# Designing a minibinder against an NLP/P60 family protein

The target is an NLP/P60 family protein from Brachybacterium nesterenkovii.

Target sequence: MSMFPTTASAPVNRRALFALGGVSLAGLAIGAAPEADAAVTGTVNRGGIVSTARGGIGVRYRRGGTSRSGWDCSGFTRWVYSQHGVNLPRTSSAQRRAGRVVSRSAAQPGDLVCWSGHVGIYAGGNHVIDAGNRRTNTSQRKIWGRPRFVRIGG

Starting binder sequence: HMDKKLIKKYLDKVSKRLRKIFKESKDGEDLDELKDEANHVMQDFMQEYLDAVGIGPSDSEYYEVQDIFQEHFDKLVKELLEELKEKQ

All structures and outcomes here are computed predictions, not experimental measurements.

## 1. Asp74Glu

Can Asp74Glu be made without losing binding? Yes, binding is predicted to hold steady. Binder Asp74, on helix 3, only grazes target Ser116, and glutamate does the same, keeping the charge and gaining nothing from its extra reach. The starting design remains the incumbent, the best design so far and the parent of the next candidate.

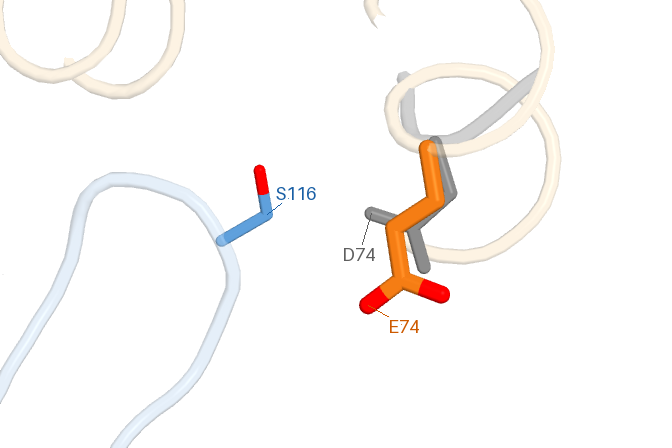
Asp74Glu beside target Ser116, with the old side chain gray, the new one orange and the target blue. These views use one predicted model apiece and draw its polar contacts as dashes; only those that persist from model to model count as bonds in the text.

## 2. Asn39Asp + Phe73Leu

Does Asn39Asp + Phe73Leu strengthen or weaken the complex? It weakens the modelled complex greatly. In the incumbent, Asn39 on helix 2 hydrogen-bonds to the backbone of target Ser116 and rests against target Gly117, while Phe73 on helix 3 leans on that same serine.

The candidate cannot be placed reliably on the target. Aspartate lacks asparagine's hydrogen-bond donor and leucine is smaller than phenylalanine, so either substitution could be responsible.

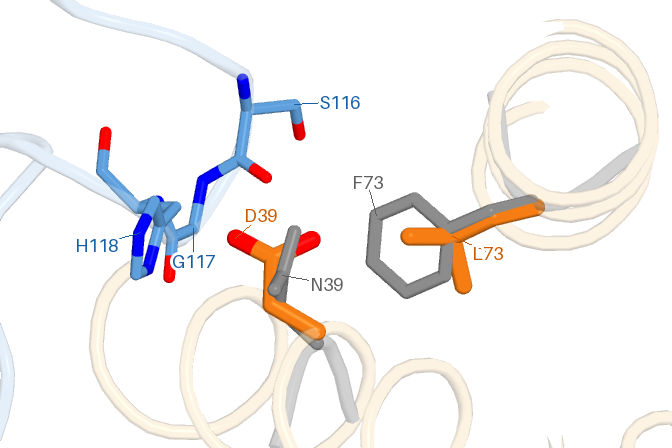
Asn39Asp + Phe73Leu overlaid on the incumbent's pose, near target Ser116, Gly117 and His118.

## 3. Asp51Trp

In which direction, if any, does Asp51Trp move binding? Predicted binding moves sharply downward. Binder Asp51, on helix 2, forms a salt bridge with target Arg135, and with tryptophan no dependable arrangement emerges. A bulky neutral ring probably both forfeits the charge pairing and fits poorly in the space.

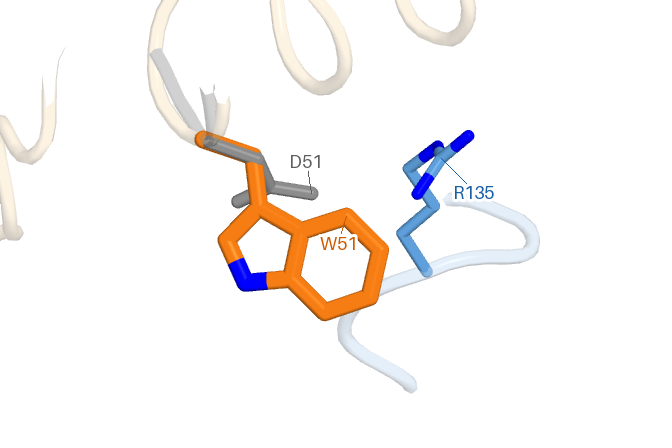
Asp51Trp overlaid on the incumbent's pose, beside target Arg135.

## 4. Ser58Lys + Leu84Phe

What does Ser58Lys + Leu84Phe mean for binding? Predicted binding is essentially unaltered, and the incumbent stays. Binder position 58 lies in a loop and position 84 on helix 3. Neither has a lasting contact with the target before or after, which probably explains why added charge and bulk matter so little.

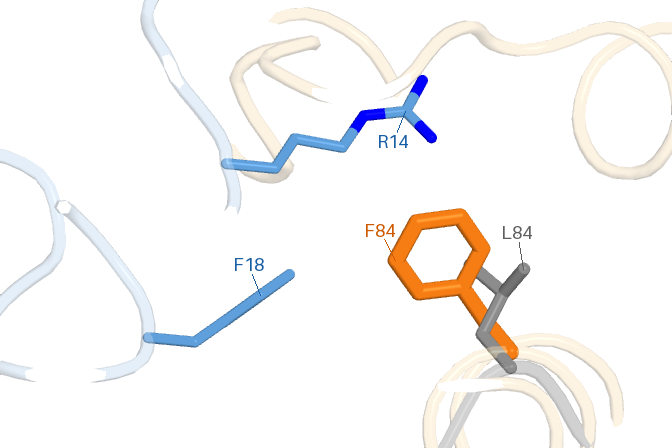
Leu84Phe with target Arg14 and Phe18, the old binder overlaid on the new pose.

## 5. Asp32Tyr + His40Pro

Would Asp32Tyr + His40Pro bind better or worse than the incumbent? Worse, according to the prediction. Both positions lie on helix 2. Binder Asp32 touches target Thr91 and Ser93 and forms a salt bridge with Arg97; tyrosine keeps only the Ser93 contact. Binder His40 hydrogen-bonds to target Tyr61 and Arg134; proline merely rests against Tyr61.

Binder Asp44 gains contact with target Arg135, but helix 3 loses contacts with target Arg141 and Trp144. Lost polar pairings and proline's tendency to disturb helices are both plausible causes.

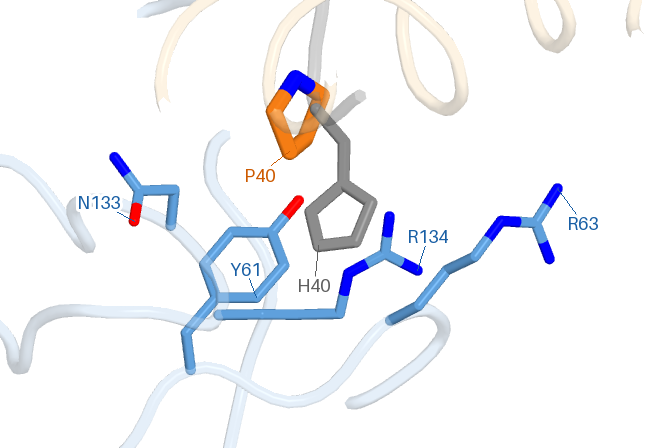
His40Pro among target Tyr61, Arg63, Asn133 and Arg134.

## 6. Tyr63Asn + Asp74Glu + Lys85Arg

Should Tyr63Asn + Asp74Glu + Lys85Arg go forward into affinity maturation? Yes, it is predicted to boost binding, and all three helix 3 substitutions enter the incumbent. Binder Tyr63 lies against target Lys142. Asparagine keeps that contact and adds a hydrogen bond to the backbone of target Ile143, a natural partner for a small amide.

Binder Glu74 still only brushes target Ser116 and made no difference alone, while position 85 has no stable contact either way. Asn63 is thus the likeliest contributor, though it is not tested alone.

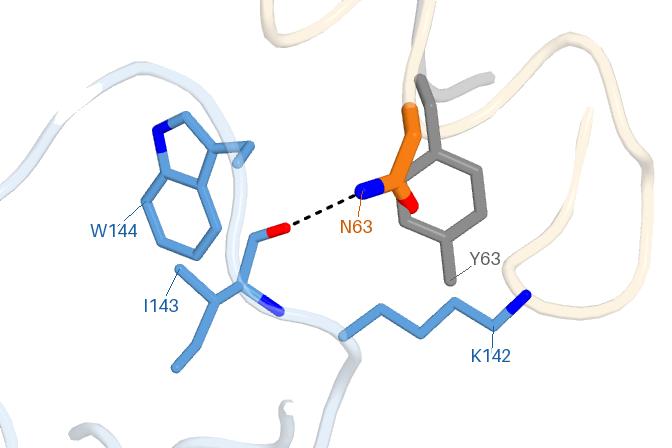
Tyr63Asn beside target Lys142, Ile143 and Trp144.

## 7. Phe73Thr

Can Phe73Thr be ordered without worrying about binding? No, binding is expected to drop steeply. The binder's phenylalanine reaches target Ser116 from helix 3, whereas threonine has no consistent partner.

Other contacts shift too. Binder Asn39 trades its hydrogen bond to target Ser116 for one to His118, and binder His40 moves its packing from target Arg134 to Arg63, which binder Glu37 stops leaning on. Binder Glu74 settles against target Serine 116 without rescuing the candidate. The large ring may help seat both helices.

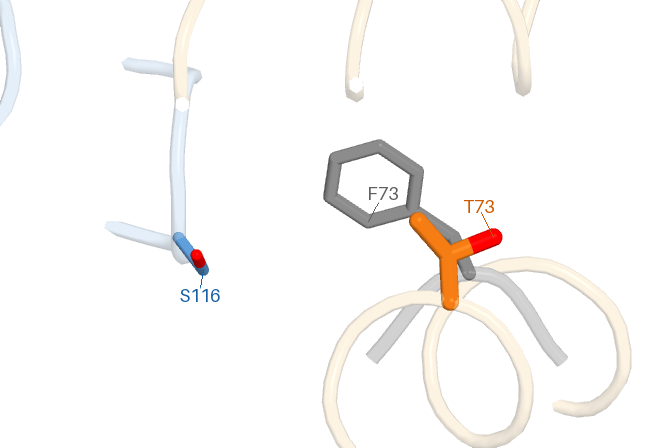
Phe73Thr beside target Ser116.

## 8. Asp36Tyr + Gln47Arg + Phe73Tyr

Does Asp36Tyr + Gln47Arg + Phe73Tyr make the complex stronger or weaker? Much weaker in the prediction, with no trustworthy bound structure. On helix 2, Asp36 normally hydrogen-bonds to both the backbone and side chain of target Ser92, and Gln47 lies against target Arg135 and Thr136.

Tyrosine may be too large at position 36, arginine at 47 may repel target Arg135, and the added hydroxyl at 73 may crowd target Ser116. This candidate cannot separate those effects.

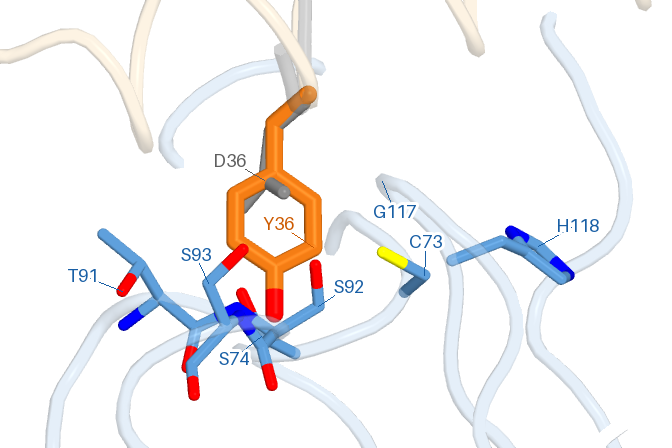
Asp36Tyr overlaid on the incumbent's pose, near target Cys73, Ser92, Gly117 and His118.

## 9. Lys35Ile

Which way, if at all, does binding shift with Lys35Ile? The prediction shows no real shift, so lysine stays. On helix 2, Lys35 lies against target Ser116 and Gly117, which the shorter isoleucine only skims. That packing seems to contribute little.

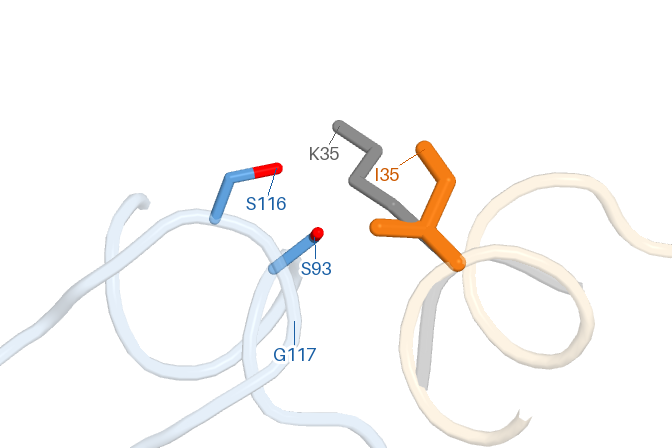
Lys35Ile near target Ser93, Ser116 and Gly117.

## 10. Asn39His

What is the consequence of Asn39His for binding? Predicted binding is enhanced, and His39 joins the incumbent. Asparagine at this helix 2 position hydrogen-bonds to the backbone of target Ser116 and touches Gly117 and His118. Histidine keeps the latter two contacts but gives up the hydrogen bond.

The contacts alone do not explain the gain. The flat ring may cover the surface around the target's glycine more fully than an amide can.

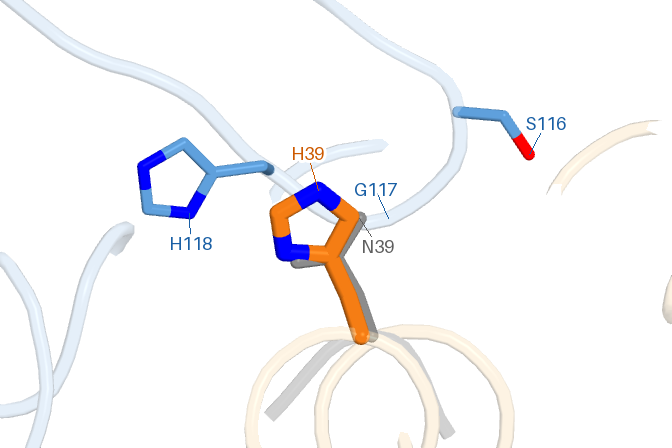
Asn39His beside target Ser116, Gly117 and His118.

## 11. Tyr62Ser + Asn63Glu + Gln70Arg

Would Tyr62Ser + Asn63Glu + Gln70Arg bind better or worse than the incumbent? It is predicted to bind far worse, and its position on the target becomes uncertain. Three hydrogen-bonding residues of helix 3 change together: Tyr62 bonds to target Arg141, Asn63 to the backbone of target Ile143, and Gln70 to target Trp144 while nestling against that ring and target Trp115.

Serine is much shorter than tyrosine, glutamate lacks an amide's donor, and arginine adds length and charge. Any of these could spoil the fit.

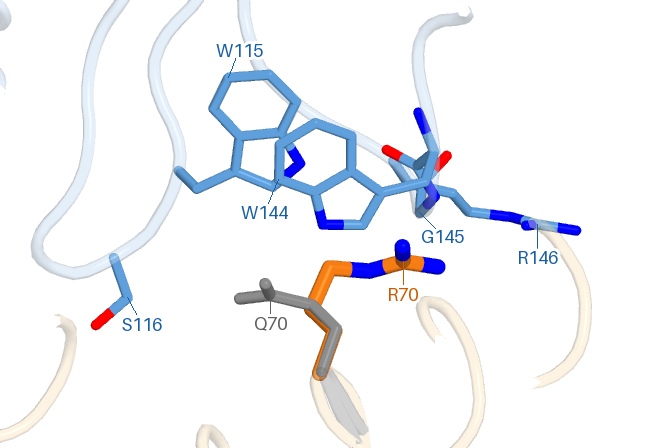
Gln70Arg overlaid on the incumbent's pose, near target Trp115, Trp144 and Arg146.

## 12. His40Gln + Val77Leu

Does His40Gln + Val77Leu belong in affinity maturation? Yes, modelled binding improves, and both substitutions are carried forward. Binder His40 touches target Tyr61 and Arg134, hydrogen-bonding to the arginine in this incumbent. Glutamine leaves the arginine and both touches and hydrogen-bonds to Tyr61.

On helix 3, Leu77 just reaches target Ser116, where valine had no regular contact, and binder Asp32 gains a hydrogen bond to target Thr91. A flexible amide may seat helix 2 better, but the leucine could also contribute.

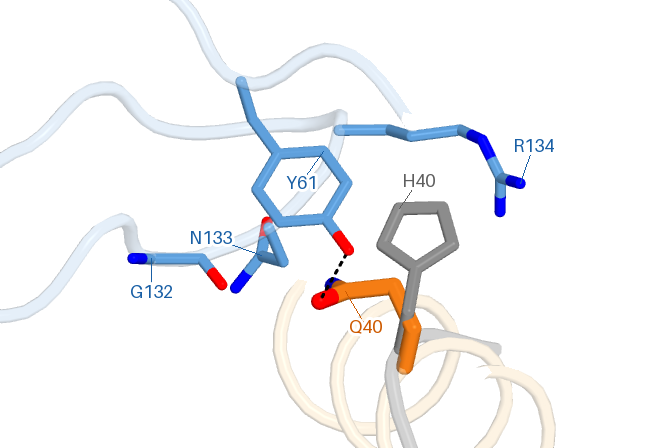
His40Gln among target Tyr61, Gly132, Asn133 and Arg134.

## 13. Lys35Ile + Asp36His

Can Lys35Ile + Asp36His be introduced without sacrificing binding? No, predicted binding falls heavily, and no convincing complex forms. Binder Lys35 now only grazes target Ser93 and Gly117, whereas binder Asp36 hydrogen-bonds to target Ser92 and sits against Gly117. Since Lys35Ile was tolerated in an earlier incumbent, suspicion falls on Asp36His.

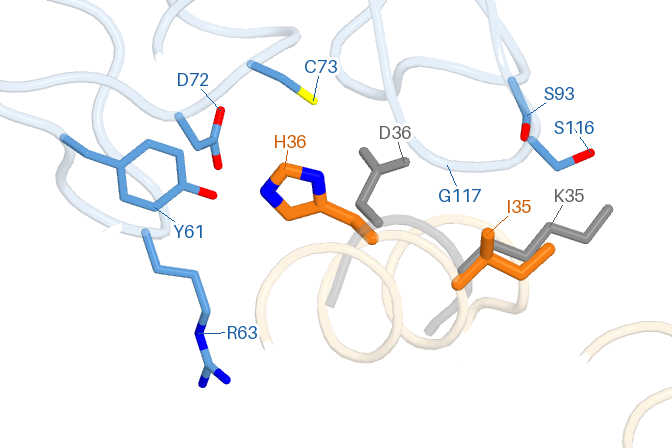
Lys35Ile + Asp36His overlaid on the incumbent's pose, near target Tyr61, Cys73, Ser93 and Gly117.

## 14. Asp36His

Does Asp36His alone strengthen or weaken the complex? It severely weakens the predicted complex, again leaving no reliable placement, so this substitution suffices without Lys35Ile. Aspartate's compact carboxylate can accept hydrogen bonds from both the backbone and hydroxyl of target Ser92. A larger ring probably cannot reproduce that geometry, which also fits the candidate containing Asp36Tyr.

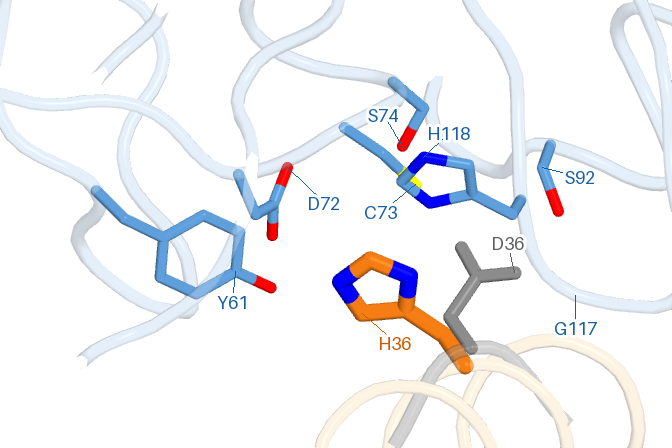
Asp36His overlaid on the incumbent's pose, near target Cys73, Ser92, Gly117 and His118.

## 15. Asp51Pro

In which direction, if any, does Asp51Pro take binding? Downward: computed binding deteriorates. Proline loses the salt bridge to target Arg135 and finds no replacement. Binder Asp44 also loses its packing and backbone hydrogen bond with target Arg134, and binder Tyr62 its bond to target Arg141, although binder Phe73 regains contact with target Ser116.

Proline may distort helix 2, but tryptophan also fared badly here, suggesting that the negative charge itself matters.

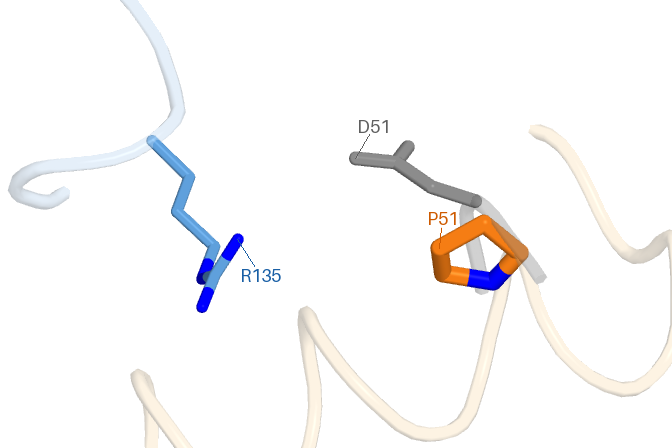
Asp51Pro beside target Arg135.

## 16. Gln47Gly

How does Gln47Gly affect binding? Predicted binding is greatly reduced, with no well-defined docking. Binder Gln47 lies against target Arg135 and Thr136, and glycine has no side chain to fill that space. Its flexibility may also loosen helix 2, which carries much of the interface.

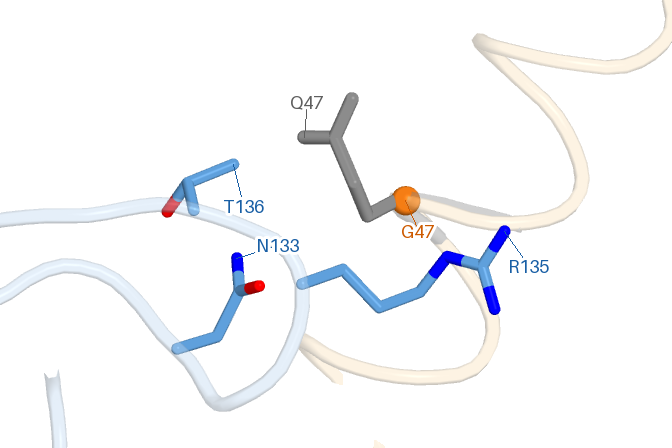
Gln47Gly overlaid on the incumbent's pose, near target Asn133, Arg135 and Thr136.

## 17. Glu48Gln

Would Glu48Gln bind better or worse than the incumbent? Neither: predicted binding is about the same, and glutamate stays. Both side chains rest against target Arg135 from helix 2.

Binder Asp44 gives up its packing and backbone hydrogen bond with target Arg134 and gains a salt bridge to Arg135, while binder Gln43 loses a hydrogen bond to target Arg141. The new pairing may offset the charge removed at position 48.

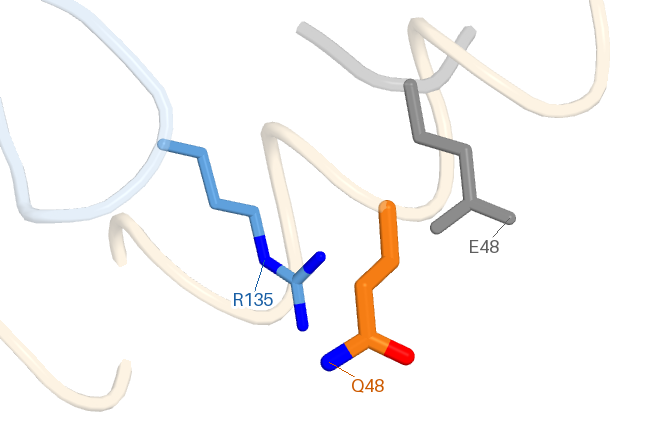
Glu48Gln beside target Arg135.

## What this target wants from a binder

The best design overall is candidate 12, which carries Asn39His + His40Gln + Tyr63Asn + Asp74Glu + Val77Leu + Lys85Arg and is predicted to bind far better than the starting design.

Final binder sequence: HMDKKLIKKYLDKVSKRLRKIFKESKDGEDLDELKDEAHQVMQDFMQEYLDAVGIGPSDSEYNEVQDIFQEHFEKLLKELLEELREKQ

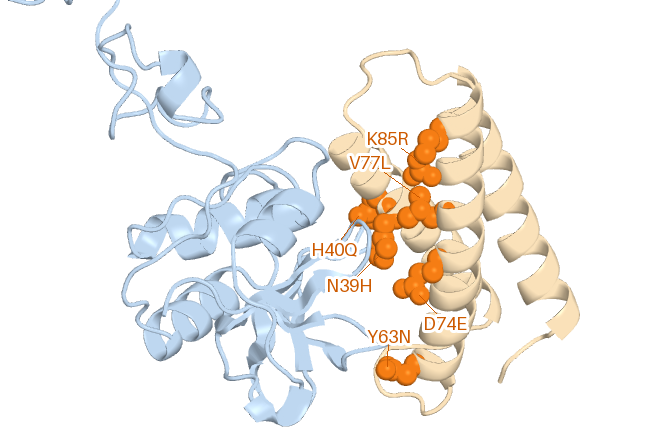
The final complex, with the target pale blue, the binder pale orange and side chains that differ from the start as orange spheres.

On helix 2, the predictions favor short acidic side chains facing a polar, arginine-rich surface. Binder Asp36 at target Ser92 and binder Asp51 at target Arg135 have the clearest support, while binder Asp32, Glu37 and Asp44 pair with target Arg97, Arg63 and Arg134, respectively. Between them, the predictions favor histidine at 39 against target Gly117 and His118, glutamine at 47 against target Arg135 and Thr136, and probably glutamine at 40 against target Tyr61.

On helix 3, they favor neutral hydrogen-bonding side chains, though the evidence comes from combined substitutions: Tyr62 for target Arg141, Asn63 for the backbone of target Ile143, and Gln70 for target Trp144. Phenylalanine is strongly preferred to threonine at 73, even though its direct contact comes and goes.

Binder positions 35, 48, 58, 74 and 84 tolerate the substitutions tried. The predictions argue against rings in place of Asp36 or Asp51, and against proline or glycine along the binding face of helix 2.